# Substitutions in a nanobody modelled against a Staphylococcus aureus DUF1542 protein

The target is a DUF1542 domain-containing protein from Staphylococcus aureus.

Target sequence: NQTDDQVDTTTNQAGNAIDNVEAEVVIKPKAIADIEKAVKEKQQQLDNSLDSTDNEKEVASQALAKEKEKALAAIDQAQTNSQVNQAATNGVSAIKIIQPETKVKPAAREKINQKANELRAKINQDKEATAEERQVALDKINEFVNQAMTDITNNRTNQQVDDTTSQALDSIALVTPDHIVRAA

Starting nanobody, numbered sequentially: DVQLQESGGGSVQAGGSLTLSCTASGLTGSRFAVGWYRQAPGKERELIATILAPGSKLYKDSVQGRFIITRDNTGDNTKSTVTLQMNRLKPEDTAVYYCNTYARSETPNTWGQGTRVTVSS

Computed backbone of the complex, before any changes:
Amino acid sequence: NQTDDQVDTTTNQAGNAIDNVEAEVVIKPKAIADIEKAVKEKQQQLDNSLDSTDNEKEVASQALAKEKEKALAAIDQAQTNSQVNQAATNGVSAIKIIQPETKVKPAAREKINQKANELRAKINQDKEATAEERQVALDKINEFVNQAMTDITNNRTNQQVDDTTSQALDSIALVTPDHIVRAA
Amino acid sequence: DVQLQESGGGSVQAGGSLTLSCTASGLTGSRFAVGWYRQAPGKERELIATILAPGSKLYKDSVQGRFIITRDNTGDNTKSTVTLQMNRLKPEDTAVYYCNTYARSETPNTWGQGTRVTVSS
């Protein structure tokens, strides 16, 4: 950071106000700080997402680490203020567009909803049950589905989502209306 | 991680009763849906009873009215017990019985050793 040393010598001639302004214009350390800030903000966004699993976030974190490395190398190799600024701008932009995949949880929810809808249709066509017996079965399906959706939201890993899904499918498959009133 | 262990199996004459226990450890302040499964020789594992976190229960038709699933919701929130009271047992109930939950497991469908139930005529 040779500019800081030369600027400091010059500021003794121009007074302290200009010296402070020139000392604050440190092009490569500023560019590096901008990259580090963007990385920190992106990592916090990844860490806070409930729509992605930890596995999906890890892929994004690896991409983030790679873009950080590229940006820092470009800043280090730059020889002019314009090149440093361009490297920082390009690096921040590349970091900002990184997003994790959000595929595992929606796919699991869709699978559960599809199965639940099949079962609801079967229940609604059950002529051996009364309307009240059918409604009790429908309410049980809704309760199990609601629990599964909550669990999927809170699951952290692909495997947890898969396990939650399997248990939910097994459980709702047991739901049938009672046939007590009309059988009597 | 949630760890599940089955116990309470044994041999009994037809018409008898047994109580199985599923002890879950690693649960902190949470209740999970727990399913009881069984696997008879030469058959696939089948879900026979489940209890949801709020307490709602479902049973396969073949055990409805004979088996009762319950959860102990009192005491230590780091340990939870789900029981399966099996009444009026039939030779067809002979199987290895397993409990499982998938809501908080970090590993895929890891089944324990199960607990064997033998019902003689």

Every structure and every effect on binding described here comes from computation, not from experiment.

## Leu52→Phe

In the starting design, the initial baseline, Leu52 of CDR2 rests against the target's Glu143 and Phe144. If Leu52→Phe is tested, it should come out behind the baseline. The mutant has no reliable modelled pose. Phenylalanine is also hydrophobic, so its larger, rigid ring is the likelier problem.

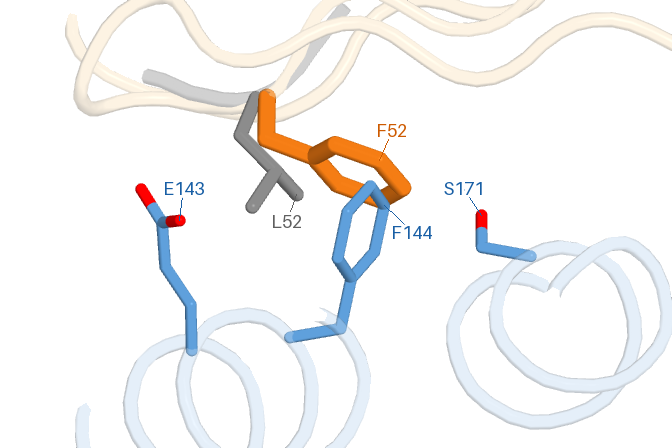
Leu52→Phe on the baseline pose near target Glu143 and Phe144, with the old side chain gray, the new one orange and target residues blue. Throughout, dashed lines are the polar contacts of just the one model drawn; the text counts only contacts that most of the models share.

## Leu58→Ser

Leu58, also in CDR2, lies against the target's Lys140, Phe144, Leu174 and Val175. For the Leu58→Ser mutant, predicted affinity declines. No dependable pose emerges. A small hydroxyl side chain probably leaves this largely nonpolar patch uncovered.

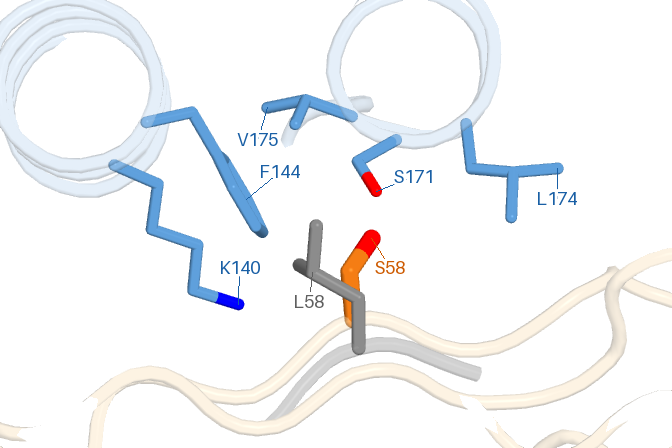
Leu58→Ser with target Lys140, Phe144, Ser171, Leu174 and Val175.

## Leu58→Asn

The same leucine, spanning the target's Phe144 and Leu174, now becomes an amide. The prediction makes Leu58→Asn a loss for binding, and the mutant cannot be placed with confidence. Asparagine is close to leucine in size, which suggests that the site needs nonpolar character as well as volume.

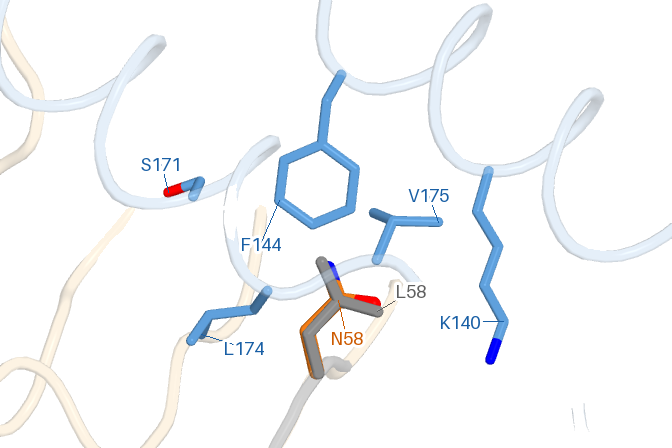
Leu58→Asn on the baseline pose, with target Lys140, Phe144, Leu174 and Val175.

## Asn109→Arg

Asn109 in CDR3 forms a backbone hydrogen bond with the target's Asp163. With Asn109→Arg, modelled binding stays about where it was. Arginine keeps that bond and adds packing against Asp163, but forms no salt bridge. A backbone bond can survive a change of side chain, which may explain the tolerance. The baseline keeps asparagine.

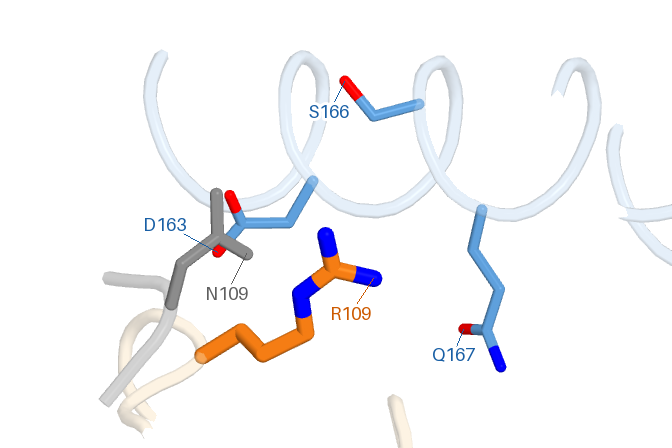
Asn109→Arg near target Asp163, Ser166 and Gln167, with the old binder laid onto the new pose.

## Ser56→Asp

Ser56 in CDR2 hydrogen-bonds to the target's Glu143. Ser56→Asp is expected to fall behind the baseline, and its pose is uncertain. The substitution replaces a hydrogen-bond donor with a negative charge beside another carboxylate, so repulsion is a plausible cause.

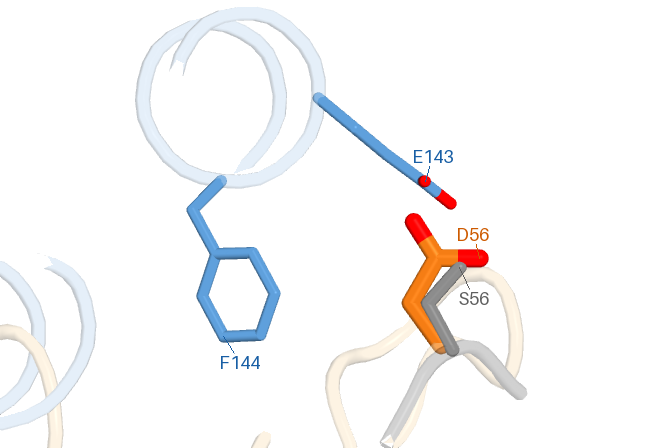
Ser56→Asp on the baseline pose, with target Glu143 and Phe144.

## Leu58→Arg

Here a long, charged side chain replaces the leucine that covers the target's Lys140, Phe144, Leu174 and Val175. The computed affinity of Leu58→Arg drops, with no convincing pose. Like serine and asparagine, arginine probably suits the hydrophobic patch poorly, and the target's Lys140 may also repel it.

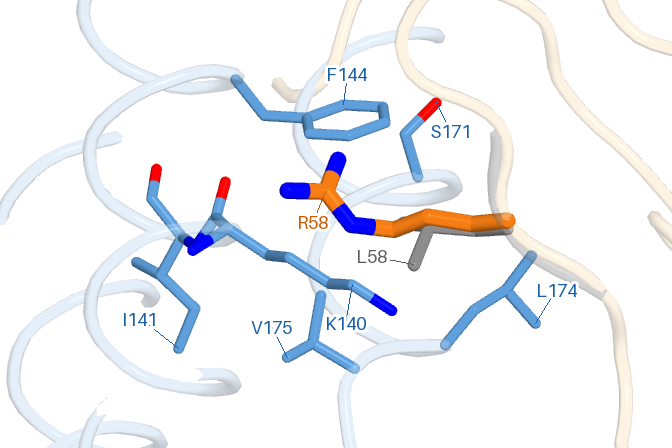
Leu58→Arg on the baseline pose, with target Lys140, Ile141, Phe144, Leu174 and Val175.

## Thr101→Gly

Thr101, at the start of CDR3, only grazes the target's Gln167. Thr101→Gly counts as a predicted gain for binding. Glycine has equally little contact with Gln167, so direct interactions do not explain the result. Removing a β-branched side chain may let the loop settle differently. This mutant becomes the baseline.

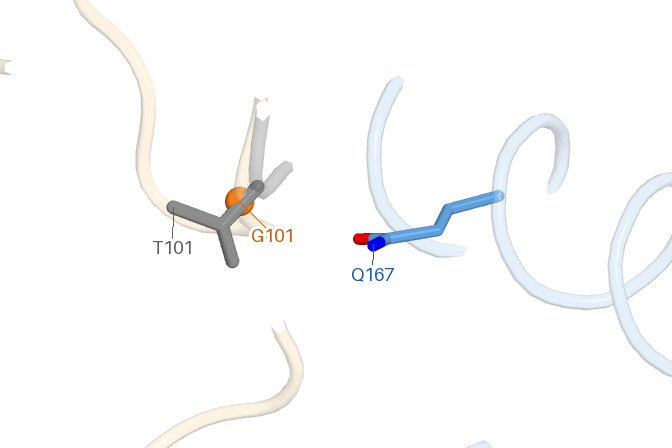
Thr101→Gly with target Gln167.

## Leu58→Asn with Gly101

In the new baseline, Leu58 contacts the target's Lys140, Phe144 and Val175. With Leu58→Asn, modelled binding gets far worse. Again no pose is trustworthy, suggesting that the CDR3 change cannot compensate for a polar group on this patch.

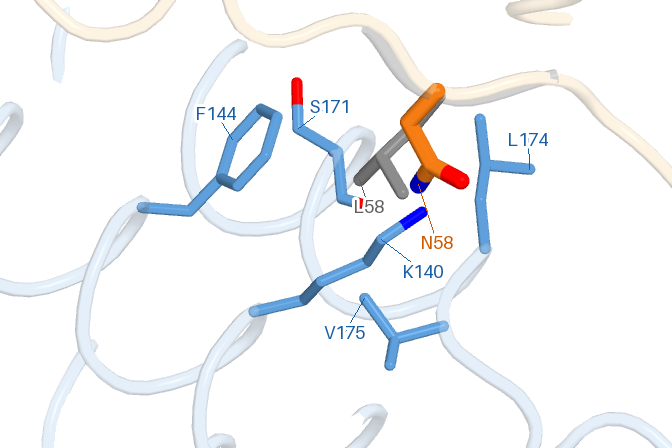
Leu58→Asn on the baseline pose, with target Lys140, Phe144, Leu174 and Val175.

## Tyr102→Trp

Tyr102 in CDR3 now lies against the target's Asp151 and Thr164 and makes a backbone hydrogen bond with Gln167. Tyr102→Trp should come out ahead of the baseline, according to the model. Tryptophan keeps the backbone bond, hydrogen-bonds to the target's Asp151, and packs against Gln147, Thr164, Gln167 and Ala168. The binder's Leu58 also picks up target Ser171. The broader indole probably covers this helical surface more fully while still offering a donor. Trp102 joins Gly101 in the baseline.

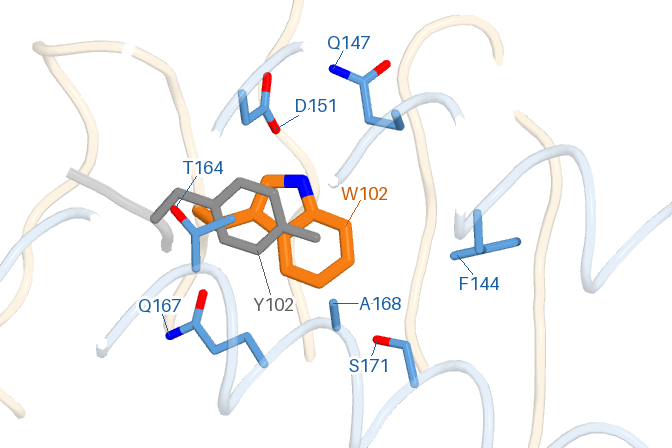
Tyr102→Trp with target Gln147, Asp151, Thr164, Gln167 and Ala168.

## Tyr59→Lys

Tyr59 in CDR2 makes only glancing contact with the target's Leu174. For the Tyr59→Lys mutant, predicted affinity falls steeply, and no reliable pose is found. So marginal a contact hardly accounts for this. A charge here may disturb the segment that presents the binder's Leu58.

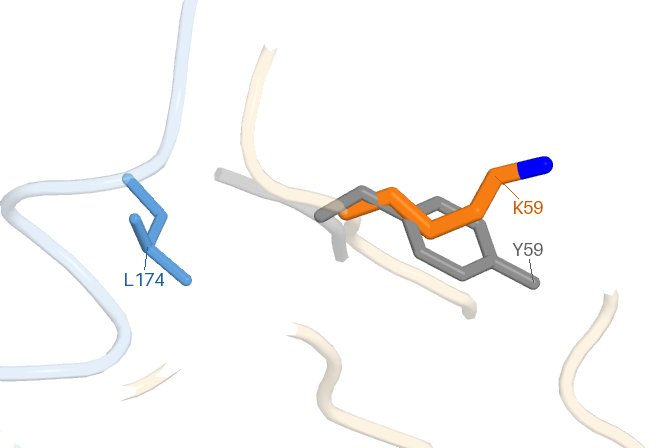
Tyr59→Lys with target Leu174.

## Asn109→Arg with Gly101 and Trp102

In this baseline, Asn109 packs against the target's Asp163. Asn109→Arg now ranks as a heavy loss in predicted binding. Arginine hydrogen-bonds to the backbone of Asp163 and lies against both it and Gln167, while the binder's Leu58 loses target Ser171. The long side chain may shift a binder whose fit has changed since the earlier, neutral result. Tolerance in one background need not carry into another.

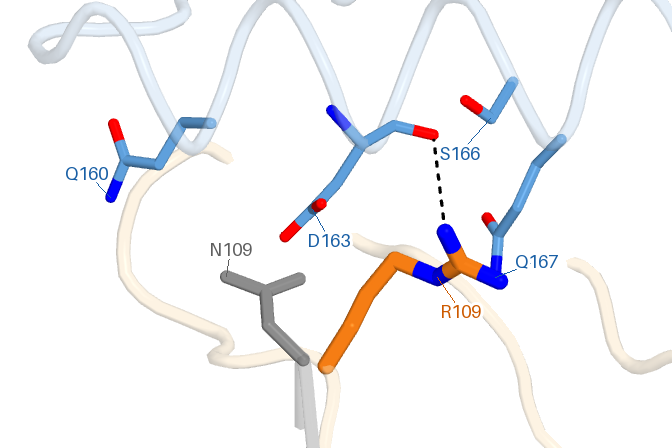
Asn109→Arg with target Gln160, Asp163, Ser166 and Gln167.

## Leu52→Phe with Gly101 and Trp102

Leu52 now reaches the target's Gln147 as well as Glu143 and Phe144. With Leu52→Phe, computed binding becomes much weaker. The mutant lacks a dependable pose, again consistent with a site that accommodates leucine more easily than a ring.

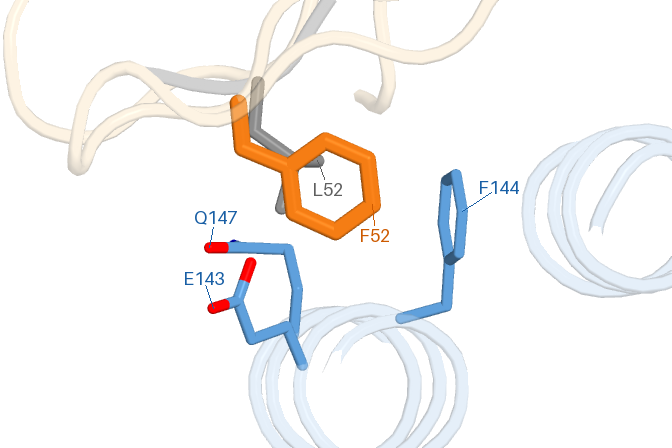
Leu52→Phe with target Glu143, Phe144 and Gln147.

## Leu58→Asn with Gly101 and Trp102

Here Leu58 touches the target's Lys140, Phe144, Ser171, Leu174 and Val175. Leu58→Asn is expected to finish far behind the baseline. Its placement is once more uncertain, and the repeated result points to leucine as a hydrophobic anchor.

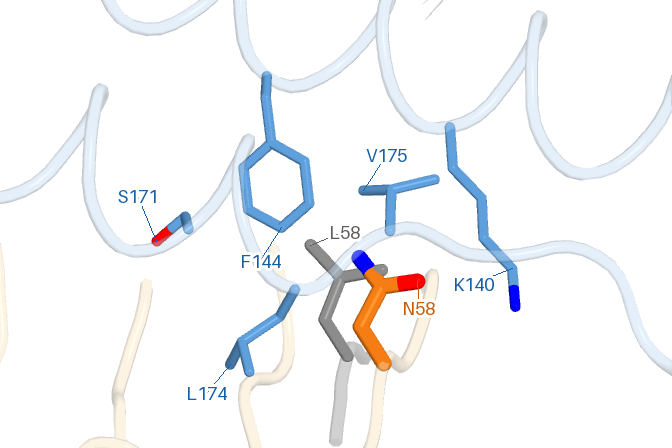
Leu58→Asn with target Lys140, Phe144, Ser171, Leu174 and Val175.

## Tyr59→Ile

Tyr59, which skims the target's Leu174, is replaced by a branched aliphatic residue. The predicted affinity of Tyr59→Ile holds roughly steady. Isoleucine likewise just brushes Leu174, and the binder's Thr50 gains a hydrogen bond to target Ser171. Taken with the lysine mutant, this suggests that hydrophobic character matters more here than the ring. The baseline keeps tyrosine.

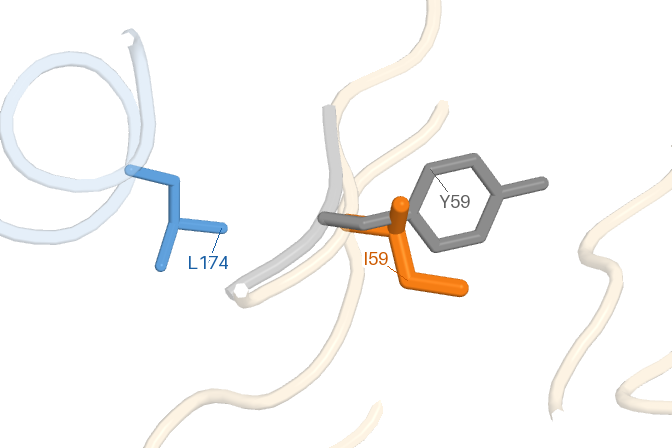
Tyr59→Ile with target Leu174.

## Ser105→Tyr

Ser105 in CDR3 sits at the fringe of the target's Arg156 and Gln160. Ser105→Tyr is a setback for modelled binding. The ring reaches the target's Asn154, but the binder's Leu58 loses its contact with Ser171. Bulk at this edge may tilt the binder at the expense of packing elsewhere.

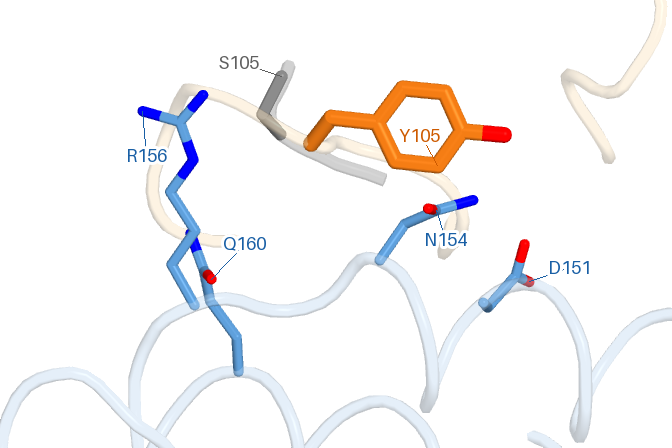
Ser105→Tyr with target Asp151, Asn154, Arg156 and Gln160.

## Pro108→Gly

Pro108 in CDR3 has no consistent contact with the target. With Pro108→Gly, predicted binding gets better. Glycine itself only brushes the target's Gln159 and Asp163. However, the binder's Trp102 gains packing against target Phe144 and Ala148, and its Ala103 against Gln160. Releasing proline's backbone constraint probably lets the loop lie closer to the helices. Gly108 is carried into the baseline.

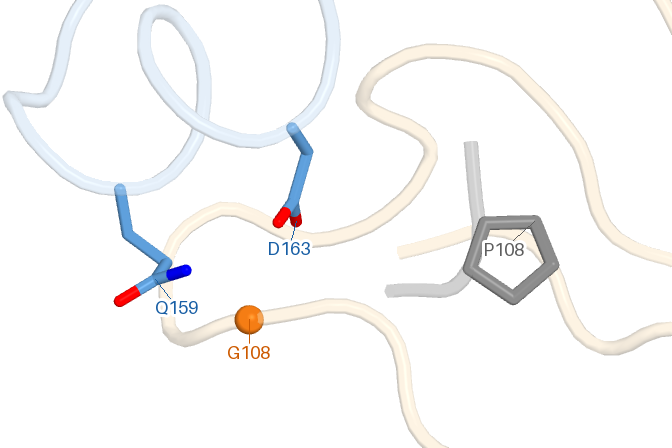
Pro108→Gly near target Gln159 and Asp163, with the old binder laid onto the new pose.

## Leu52→Phe with Gly101, Trp102 and Gly108

Leu52 still rests on the target's Glu143, Phe144 and Gln147. Leu52→Phe should trail this baseline by a wide margin in predicted binding. This time a pose is obtained, with phenylalanine touching the same residues. The binder's Thr50 loses its packing against target Ser171, and its Leu58 loses Lys140. The ring appears to push neighbouring side chains off the surface, so leucine stays.

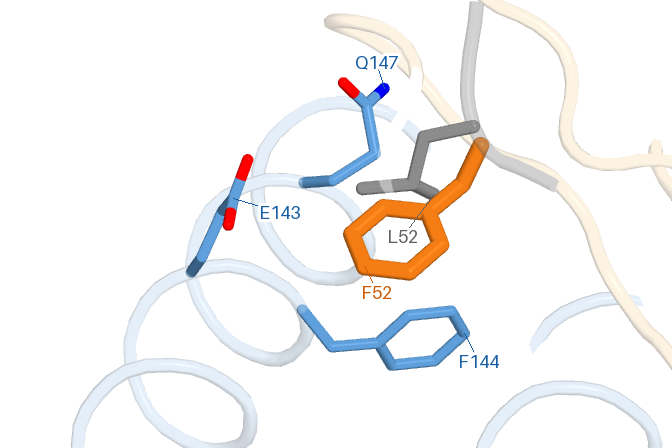
Leu52→Phe with target Glu143, Phe144 and Gln147.

## The final design

The best design combines Thr101→Gly, Tyr102→Trp and Pro108→Gly. Its predicted binding is far better than that of the starting nanobody, although the modelled interface is only moderately confident.

Final sequence: DVQLQESGGGSVQAGGSLTLSCTASGLTGSRFAVGWYRQAPGKERELIATILAPGSKLYKDSVQGRFIITRDNTGDNTKSTVTLQMNRLKPEDTAVYYCNGWARSETGNTWGQGTRVTVSS

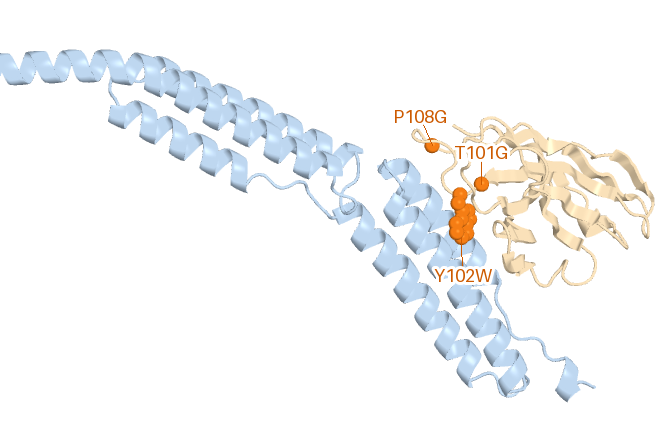
The final complex, with the target pale blue, the binder pale orange and the side chains that differ from the start as orange spheres.

## What the target asks of a binder

The predictions favor hydrophobic cover of the helical surface around the target's Phe144 and Leu174. Binder position 58 does best with leucine, which spans Lys140, Phe144, Leu174 and Val175. Position 52 prefers leucine to phenylalanine, and position 56 prefers a donor for Glu143 to an acid. The binder's Leu47, Thr50, Lys60 and Asp61 add contacts along target residues 170 to 176, though none was varied.

In CDR3, the models favor a broad aromatic side chain at 102, where tryptophan finally lies against the target's Phe144, Gln147, Ala148, Gln167 and Ala168. Glycines at 101 and 108 seem to help by letting the loop adapt. The binder's Glu106, also never varied, forms a salt bridge with target Arg156, and its Asn109 makes a backbone hydrogen bond with Asp163.

The substitutions to avoid, by these predictions, are polar or charged residues at binder position 58, phenylalanine at 52, aspartate at 56, lysine at 59, tyrosine at 105, and arginine at 109 once Gly101 and Trp102 are present. A new local contact does not ensure better predicted binding, especially when CDR2 loses packing in exchange.